Scientist: The surface in question on the target, tRNA-specific adenosine deaminase-like protein 3 from Steinernema glaseri, is built mainly from two helices. One offers Phe66, Arg69, Tyr70, Ser73 and Lys74, the other Tyr174, Ile178, Leu181, Glu182 and Arg185. Beside them lie a strand, Leu10 to Phe13, and a loop with Arg14 and Thr15. The binder is a nanobody, and both chains are numbered sequentially.
Target sequence: MSSIREVSRLFEFRTPVPGQFYPTVPRYLRLCLFRDVHNAHELADAVAEGQFHAALIRPELVFDSFHVRYAASKAMDLADSHLMTTWSVTSELVYLLYPHYSVDDALRTFGISGASRNILVAIVDDEGGHGMEEMGALINGRAVPLEELDQLVALDELQEVYALTDDELDLHDYFLSIVILEKLRAKFNALNF
Starting nanobody: QVQLQESGGGLVQAGGSLRLSCAASGSIFDIFYMGWYRQAPGKQRELVAAISGGGYTLYANSVKGRFTISRDNAANTVYLQMNSLKPEDTAVYYCNVLLVTDSGGIYDYWGQGTQVTVSS

Predicted starting complex, target first:
């Protein structure tokens, strides 16, 4: 069995955008997809109690891992600028995936439930993979390559969450990914008043 | 760092045309997306048009048929041709570039904005 660090994907965020003077230190996002999860009930309870420094996301609502990476990038920017709507960078990441403004609805929609069989775990600044290894030890499931994400997407539920038209759902995957990305950008831009 | 040079804004009568341009320069990574957003007084910033490296275009419904976005890949420059301008197109227009780094990081860069004013 491959180690969690080998199966998970690490993304590095570069130095700040011009006009922003913080931060100068690299930031990271580690993603790992788990399938055949049998203890989501216990995990969902632990999330509700605030026990994790990780986002446990329903992969069925993640059309493209690019969207999670985008949301994480913006959550880090908001955290560094002290402009977050929520209490942590991981909750802010989940909030930014949701196209509306209720924090509770965002967490309920994108967060796992006791019925979840698949979990996308996102951990900010897990460069060494220690945090993901700890999560892997708690998750009774199988870590799989992130590329399997496209096998799990629930298009009917995605359509409802993002208010996609039937014509938009018929787009080639590249174009549909762009449509969804622009909904995330619209939310982020609205929050920056 | 990436720097954005916007040009082409100004005052125009309704029914007129303007062409905006935005050149990206500096430390260039792979550009994923280039485009234009606008913000009218008292309103939220909204997407006007965007173009990907592969040439896919996306337009706001309010500008379809009147605006055309294009890109010069060699110059990392995006253009917005705005025809049949209306007073409701009055706004500050912002150039945007979305970059993806070799390690998979994602960054937005924004121009300073250029004013477009359409008189009736």
């Amino acid at each position: 069995m491959s180690s969690i660090r080998e199966v998970s994907r690490l993304f590095e965020f570069r130095t700040p955008v011009p006009g922003q003077f913080y931060p100068t230190v690299p930031r990271y996002l580690r993603l790992c997809l788990f399938r055949d999860v049998h203890n989501a009930h216990e995990l969902a309870d632990a999330v509700a109690e605030g026990q994790f420094h990780a986002a446990l996301i329903r992969p069925e609502l993640v059309f493209d891992s690019f969207h999670v990476r985008y949301a994480a990038s913006k959550a880090m920017d908001l955290a560094d600028s002290h402009l977050m709507t929520t209490w942590s960078v991981t909750s802010e990441l989940v909030y930014l995936l949701y196209p509306h403004y209720s924090v509770d609805d965002a967490l309920r929609t994108f967060g796992i439930s006791g019925a979840s069989r698949n979990i996308l775990v996102a951990i900010v600044d897990d460069e060494g993979g220690h945090g993901m290894e700890e999560m892997g030890a708690l998750i009774n499931g199988r870590a799989v390559p992130l590329e399997e994400l496209d096998q799990l997407v629930a298009l009917d539920e995605l359509q409802e969450v993002y208010a996609l038209t039937d014509d938009e759902l018929d787009l080639h995957d590249y174009f549909l990914s762009i449509v969804i990305l622009e909904k995330l950008r619209a939310k982020f831009n609205a929050l920056n008043f | 760092q990436v720097q954005l040079q916007e040009s082409g804004g100004g005052l125009v009568q309704a029914g007129g045309s303007l062409r905006l341009s935005c050149a990206a320069s500096g430390s260039i990574f792979d550009i994923f997306y280039m485009g234009w957003y606008r913000q009218a007084p008292g309103k939220q910033r909204e997407l006007v048009a965007a173009i990907s490296g592969g040439g896919y275009t996306l337009y706001a419904n309010s500008v379809k048929g009147r605006f055309t976005i294009s890109r010069d890949n060699a110059a990392n420059t995006v253009y917005l041709q705005m025809n049949s301008l209306k007073p409701e197109d009055t706004a500050v227009y912002y150039c945007n570039v979305l970059l993806v780094t070799d390690s998979g990081g994602i960054y937005d860069y924004w121009g300073q904005g250029t004013q477009v004013t359409v008189s009736s």

Colleague: Keep in mind that the structures and the verdicts on binding are all computed; no experiment stands behind them. In the starting model, CDR3 does much of the work. The binder's Ile106 packs on the target's Phe66, Arg69 and Tyr70, its Asp108 forms salt bridges with Lys74 and Arg185, and its Gly105 pairs backbone to backbone with Glu12. From CDR1, Phe32 packs on Phe66, and Tyr33 meets Ile178 and Glu182.

Scientist: Please excuse the basic question, but what do tyrosine 33 to lysine and serine 103 to glutamine, made together, do to predicted affinity for the target?

Colleague: They reduce it, by prediction. Tyr33 packs on the target's Ile178 and Glu182 and hydrogen-bonds to Glu182, while the Ser103 side chain hydrogen-bonds to the backbone of Glu12. For the replacements the model settles on no reliable placement, so the contacts can't say which edit hurts. Lysine's positive charge near the target's Arg185 may be part of it. The starting design remains the best design so far.

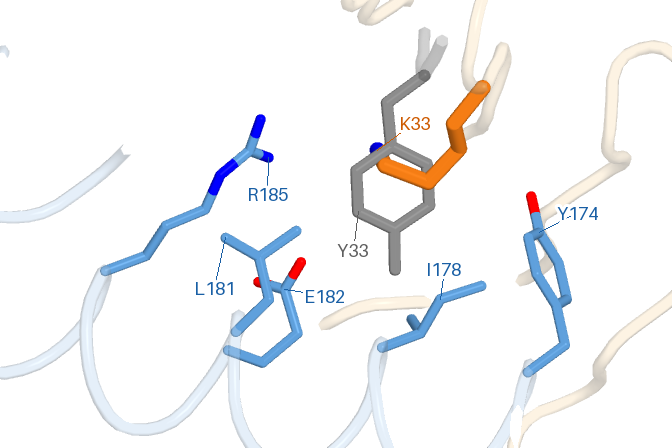
Tyrosine 33 to lysine, with the old side chain in gray, the new one in orange and the target's Tyr174, Ile178, Leu181, Glu182 and Arg185 in blue. Throughout, dashed lines are the polar contacts of just the one model drawn; only those that persist from model to model count as bonds in the text.

Scientist: Would the variant with tyrosine 33 to glutamate alone be expected to keep, gain or lose binding?

Colleague: It is likely to gain binding. Glu33 gives up tyrosine's contacts and sits close to the target's Glu182, a like charge, but it forms a salt bridge with Arg185. That opposite-charge pairing probably outweighs the repulsion. Nearby, the binder's Phe32 now also packs on Ile178 and Leu181, though Tyr56 leaves Tyr174 for Val179. Glu33 is carried forward in the new best design so far.

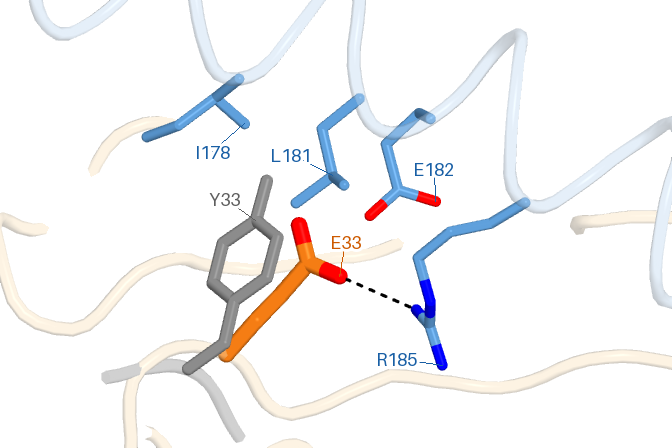
Tyrosine 33 to glutamate, with the target's Ile178, Leu181, Glu182 and Arg185.

Scientist: Next, glutamate 33 to glutamine with glycine 105 to aspartate. Is this variant predicted to bind the target more strongly?

Colleague: No, it appears to bind far more weakly. Before the edits, Glu33 holds its salt bridge with the target's Arg185, and Gly105 pairs through its backbone with Glu12. Neither new residue has a dependable modelled position. Charge offers a plausible reason at both sites: glutamine can't form the salt bridge, and aspartate brings a negative charge towards Glu12. The two effects can't be separated here, and neither edit is kept.

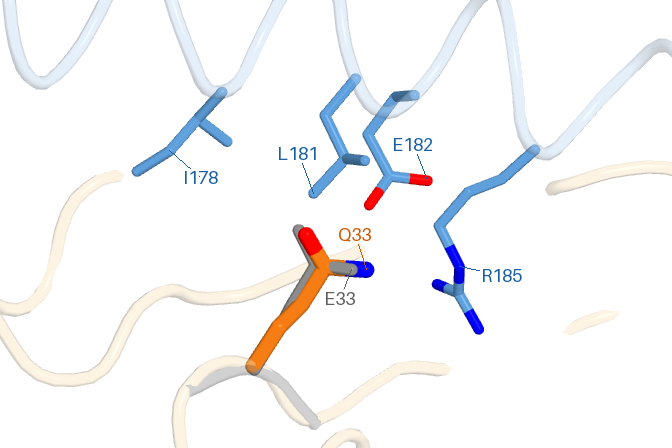
Glutamate 33 to glutamine, with the variant laid onto the earlier design's pose and the target's Ile178, Leu181, Glu182 and Arg185 shown.

Scientist: Does glycine 105 to arginine, on its own, strengthen or weaken the modelled complex?

Colleague: It weakens it, by a large margin in the prediction. Gly105 has no side chain and sits against the target's strand, paired with Glu12. Arginine's charge ought to suit Glu12, so size is the likelier problem: there may be no room for a long side chain. The model gives no trustworthy pose to confirm that. Glycine stays.

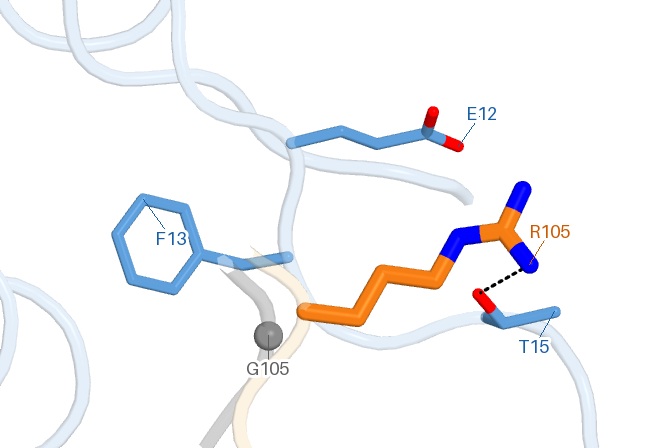
Glycine 105 to arginine, with the target's Glu12, Phe13 and Thr15.

Scientist: Pick the right word for the predicted binding of the serine 103 to asparagine variant: stronger or weaker?

Colleague: Neither; it comes out about equal. Ser103 now pairs backbone to backbone with the target's Glu12. Asn103 instead hydrogen-bonds to Glu12 itself and packs on it. One polar contact seems to stand in for the other. With no clear gain, serine stays in the best design so far.

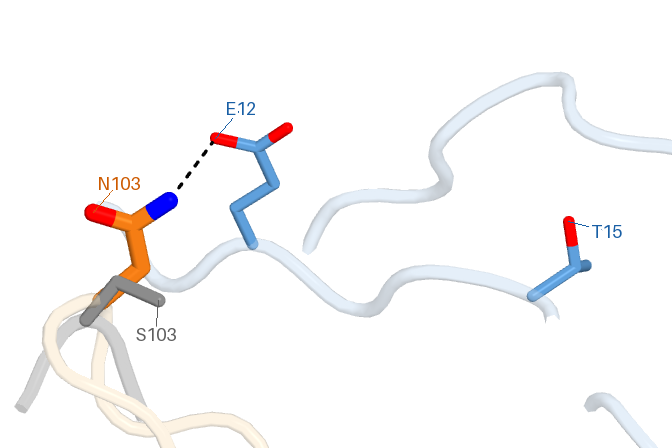
Serine 103 to asparagine, with the target's Glu12 and Thr15.

Scientist: And isoleucine 106 to leucine: what does that do to predicted affinity?

Colleague: It reduces it. Yet both residues pack on the same three target residues, Phe66, Arg69 and Tyr70, so the contacts don't explain the loss. The two side chains are equally greasy and differ only in where they branch, so shape is a possible reason, no more. Isoleucine is retained.

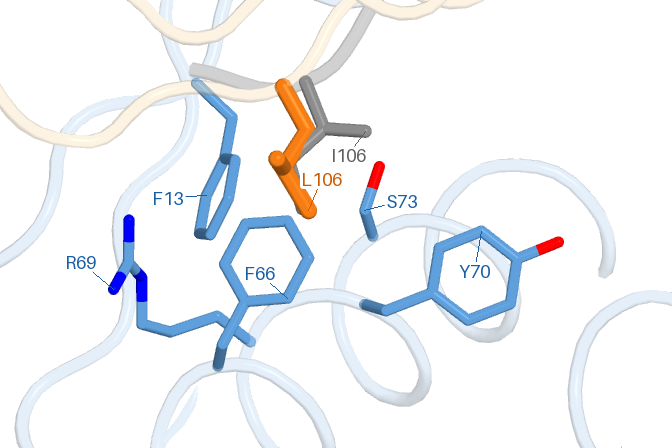
Isoleucine 106 to leucine, with the target's Phe13, Phe66, Arg69, Tyr70 and Ser73.

Scientist: I would be grateful to learn whether the variant with serine 103 to histidine and glycine 105 to arginine is expected to keep, gain or lose binding.

Colleague: It is likely to lose a great deal of it. Both original residues pair through their backbones with the target's Glu12, and both pairings vanish. His103 hardly meets Glu12. Arg105 does find contacts, packing on Glu12, Phe13 and Arg14 and hydrogen-bonding to the backbone of Arg14, but these apparently don't compensate. Arginine 105 alone also scores far worse, so it could account for much of this; histidine's share is unknown. Neither edit is carried forward.

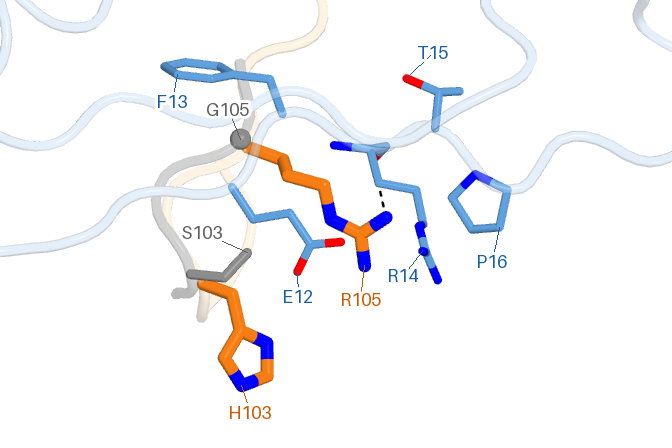
Serine 103 to histidine and glycine 105 to arginine, with the target's Glu12, Phe13, Arg14, Thr15 and Pro16.

Scientist: Now phenylalanine 32 to valine plus tyrosine 56 to alanine. Is the variant predicted to bind more strongly?

Colleague: No, it appears to bind more weakly. Phe32 packs on the target's Phe66, Ile178 and Leu181, whereas Val32 only grazes Tyr174. Tyr56 covers Leu171, Phe175, Ile178 and Val179; Ala56 reaches just Tyr174 and Phe175. Two large aromatic side chains give way to small ones, which probably leaves greasy surface uncovered. The pair is tested together, so the blame can't be divided. Both aromatics stay.

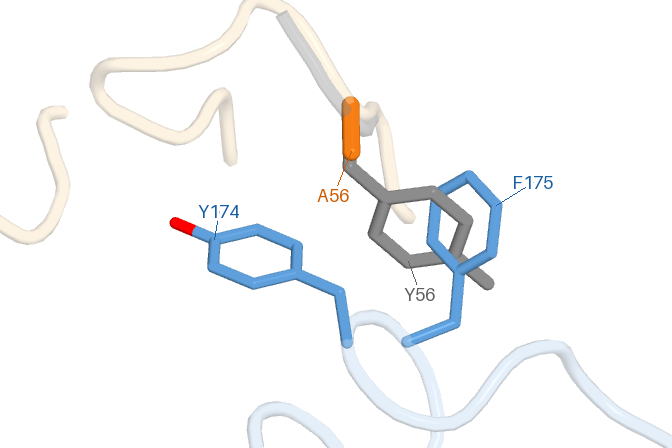
Tyrosine 56 to alanine, with the old binder laid onto the new pose and the target's Tyr174 and Phe175 shown.

Scientist: Do serine 52 to leucine and serine 103 to tyrosine strengthen or weaken the predicted complex?

Colleague: They weaken it severely. Leu52 actually gains packing on the target's Tyr174 and Ile178, which Ser52 scarcely meets. Tyr103 packs on Glu12 but loses serine's backbone pairing there. Meanwhile the binder's Phe32 lets go of Leu181, and Tyr56 of Ile178 and Val179. The added bulk may be pushing neighbours out of place, though which edit does so is unclear. Both serines remain.

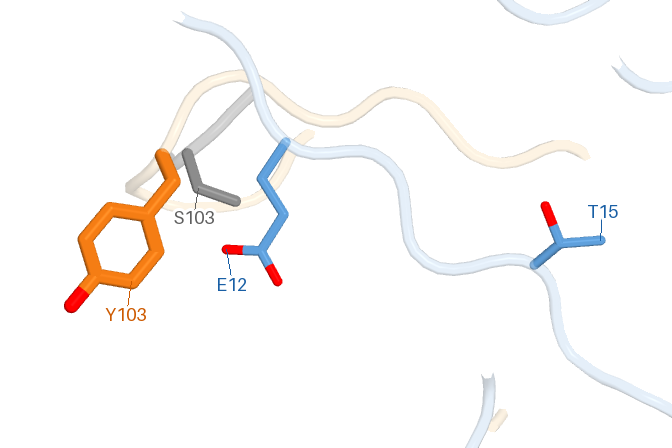
Serine 103 to tyrosine, with the target's Glu12 and Thr15.

Scientist: Stronger or weaker, then, for the predicted binding of the valine 100 to isoleucine variant?

Colleague: Weaker. Val100 packs on the target's Phe66, and so does Ile100, so the listed contacts offer no explanation. Isoleucine is slightly larger, and the space may be tight, but that is a guess. Valine is kept.

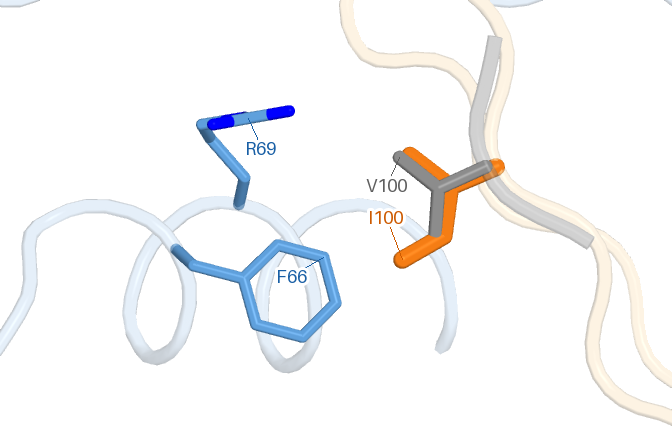
Valine 100 to isoleucine, with the target's Phe66 and Arg69.

Scientist: What does glycine 104 to alanine do to predicted affinity?

Colleague: It reduces it. The backbone of Gly104 hydrogen-bonds to the target's Arg69. Ala104 loses that bond and packs on Phe11 instead, while the binder's Phe32 comes away from Phe66. Even one extra methyl group seems too much here, perhaps because it disturbs the loop's fit. Glycine 104 stays in the best design so far.

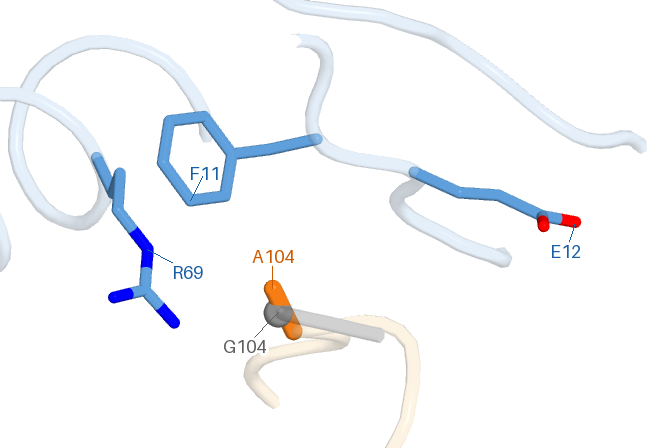
Glycine 104 to alanine, with the target's Phe11, Glu12 and Arg69.

Scientist: Is the variant with serine 103 to lysine and isoleucine 106 to valine expected to keep, gain or lose binding?

Colleague: It is likely to gain binding. Lys103 keeps the backbone pairing with the target's Glu12 and also packs on it; its positive charge probably suits that acid. Val106 still packs on Phe66, Arg69 and Tyr70, and its backbone now hydrogen-bonds to Ser73. There are costs, since the binder's Tyr107 loses its contacts with Arg14. The edits arrive together, so neither can claim the gain alone. Both are carried forward, alongside Glu33.

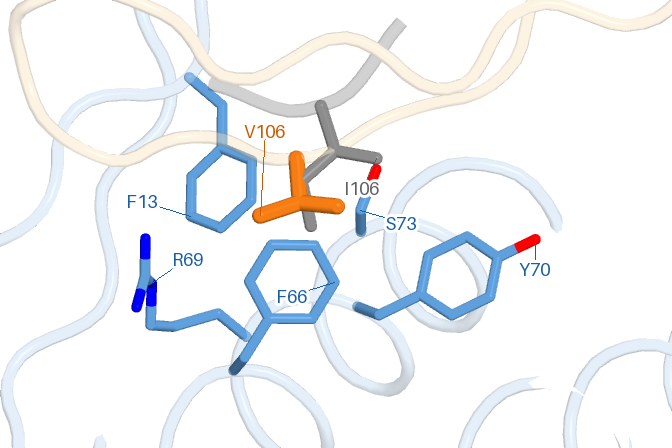
Isoleucine 106 to valine, with the target's Phe13, Phe66, Arg69, Tyr70 and Ser73.

Scientist: Is the variant with alanine 50 to tryptophan and leucine 98 to phenylalanine predicted to bind more strongly?

Colleague: No, it appears to bind far more weakly. Locally the edits look harmless: Trp50 packs on the target's Ile178, and Phe98 keeps leucine's contacts with Phe66, Tyr70 and Leu181 while adding Arg185. But the whole pose shifts, and the binder's Phe32 loses Phe66, Ile178 and Leu181. Two larger side chains at once may simply not fit beneath the binder. Alanine 50 and leucine 98 stay.

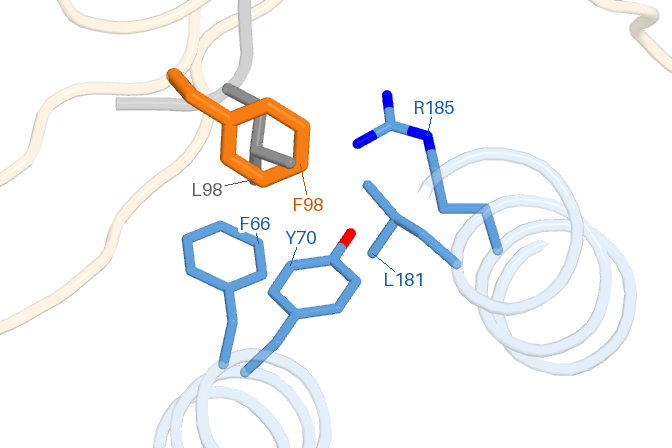
Leucine 98 to phenylalanine, with the target's Phe66, Tyr70, Leu181 and Arg185.

Scientist: Do glutamate 33 to tyrosine and lysine 103 to arginine strengthen or weaken the modelled complex?

Colleague: They weaken it, and by a lot. Tyr33 packs on the target's Leu181 and hydrogen-bonds to Glu182 and Arg185, but the salt bridge between Glu33 and Arg185 is gone. Arg103 forms a salt bridge with Glu12 yet loses lysine's backbone pairing. Losing the negative charge at 33 is a likely contributor, although the combination hides each edit's share. Glu33 and Lys103 both stay.

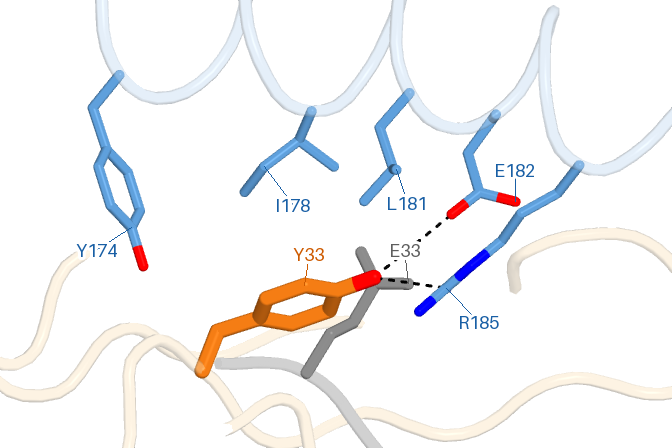
Glutamate 33 to tyrosine, with the target's Tyr174, Ile178, Leu181, Glu182 and Arg185.

Scientist: Pick the word for phenylalanine 32 to tyrosine with threonine 101 to serine: is predicted binding stronger or weaker?

Colleague: Stronger. Tyr32 still packs on the target's Phe66, Ile178 and Leu181, gives up Tyr174, and adds a hydrogen bond to Ser177. Tyrosine keeps the aromatic ring and brings a polar group, which plausibly helps. Ser101 only brushes Glu12, whose backbone Thr101 hydrogen-bonds to, so nothing visible at that site accounts for a gain. Still, the edits aren't tested apart. Both enter the new best design so far.

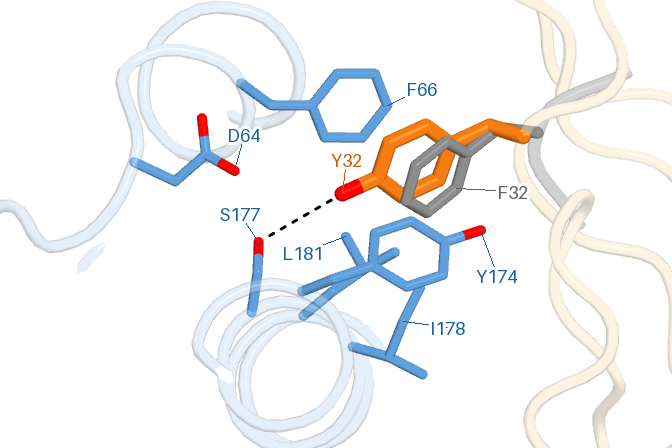
Phenylalanine 32 to tyrosine, with the target's Asp64, Phe66, Tyr174, Ser177, Ile178 and Leu181.

Scientist: What do glutamate 33 to lysine and tyrosine 107 to leucine do to predicted affinity?

Colleague: They reduce it greatly. Lys33 reverses the charge: it now forms a salt bridge with the target's Glu182 but sits near Arg185, a like charge. Tyr107 hydrogen-bonds to Thr15 and to the backbones of Arg14 and Thr15, while Leu107 keeps only packing on Arg14. Leucine has no polar group to replace those bonds, so either edit could be costly. Neither is adopted.

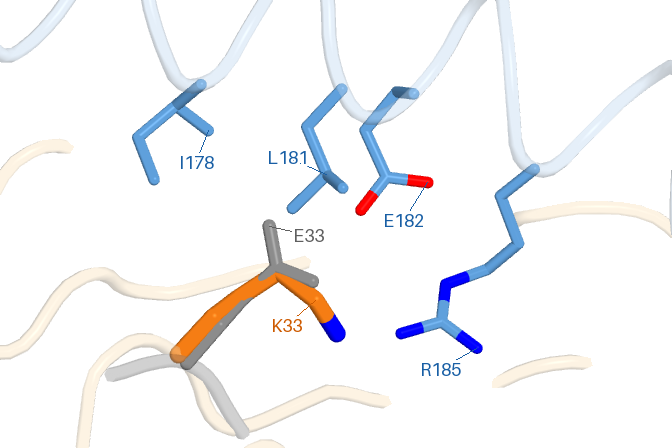
Glutamate 33 to lysine, with the target's Ile178, Leu181, Glu182 and Arg185.

Scientist: Is the variant with threonine 57 to glutamate and valine 106 to threonine expected to keep, gain or lose binding?

Colleague: It is likely to keep it, at about the same level. That is surprising from the contacts. Val106 packs on the target's Phe13, Phe66, Arg69 and Tyr70, with a backbone hydrogen bond to Ser73; Thr106 retains only Phe66. Residue 57 has no steady contact with the target before or after, so the contacts don't show what makes up the difference. The best design so far is unchanged.

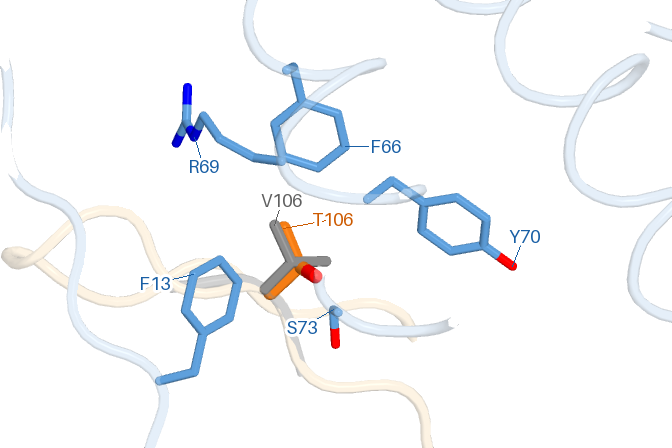
Valine 106 to threonine, with the target's Phe13, Phe66, Arg69, Tyr70 and Ser73.

Scientist: And serine 101 to asparagine with aspartate 108 to glutamine: is that variant predicted to bind more strongly?

Colleague: No, it appears to bind far more weakly. Asp108 forms salt bridges with the target's Lys74 and Arg185. Gln108, being neutral, can't, and turns to Tyr70 instead. Asn101 gains a hydrogen bond to the backbone of Glu12, which evidently isn't enough. The lost charge at 108 is the likelier cause, though the pairing leaves some doubt. Ser101 and Asp108 stay.

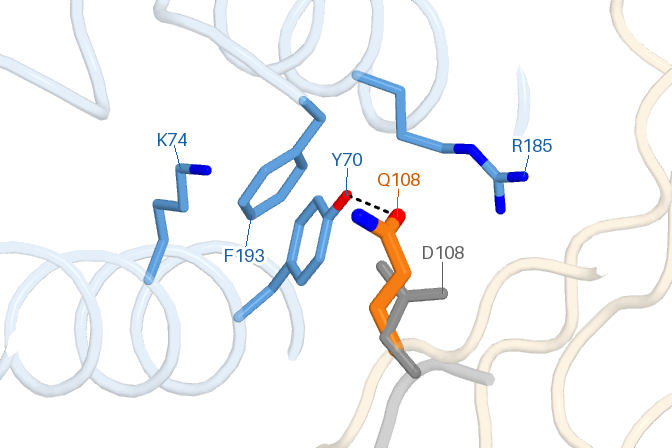
Aspartate 108 to glutamine, with the target's Tyr70, Lys74, Arg185 and Phe193.

Scientist: So which design is the overall best?

Colleague: The one carrying tyrosine 32, glutamate 33, serine 101, lysine 103 and valine 106. It is predicted to bind far better than the start, through a confidently modelled interface.
Final nanobody: QVQLQESGGGLVQAGGSLRLSCAASGSIFDIYEMGWYRQAPGKQRELVAAISGGGYTLYANSVKGRFTISRDNAANTVYLQMNSLKPEDTAVYYCNVLLVSDKGGVYDYWGQGTQVTVSS

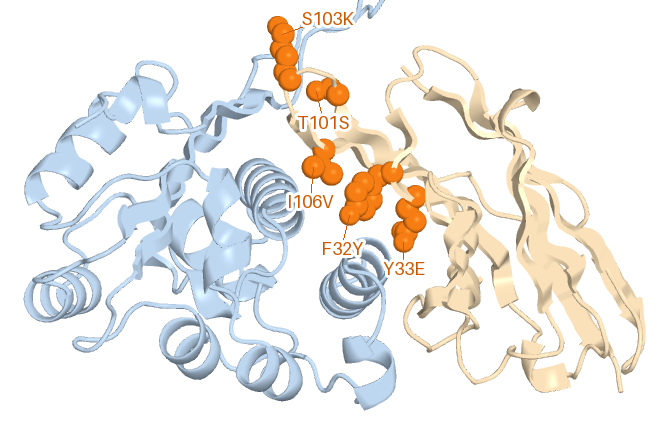
The whole final complex, with the target in pale blue, the binder in pale orange and the side chains that differ from the start as orange spheres.

Scientist: What does this target want from a binder, then?

Colleague: The predictions favor matching three kinds of surface. Around the target's Arg185 and Lys74 they favor acids. Glutamate 33 is the clearest case, since it improves the design by itself and every variant that replaces it scores worse; aspartate 108 looks similar, with less certainty.

Over the greasy patch of Phe66, Tyr70, Ile178 and Leu181, they favor an aromatic at 32, with tyrosine in the best design, leucine at 98 and valine at 100. Position 106 accepts isoleucine or valine, and perhaps threonine, but leucine scores worse. Bigger isn't better here: isoleucine at 100 loses ground by itself, and the bulky pair at 50 and 98 goes with a shifted pose.

Along the strand at Glu12, they favor keeping the loop's backbone close. Glycines 104 and 105 are best left alone, since alanine at 104 and arginine at 105 each hurt singly. Position 103 is more forgiving: asparagine roughly matches serine, and lysine belongs to a winning pair. Tyrosine 107 is worth keeping for its polar contacts with Arg14 and Thr15, though its one replacement is tested alongside another edit. What to avoid is a positive or neutral residue at 33, side chains on the 104–105 glycines, and extra bulk where the fit is already close.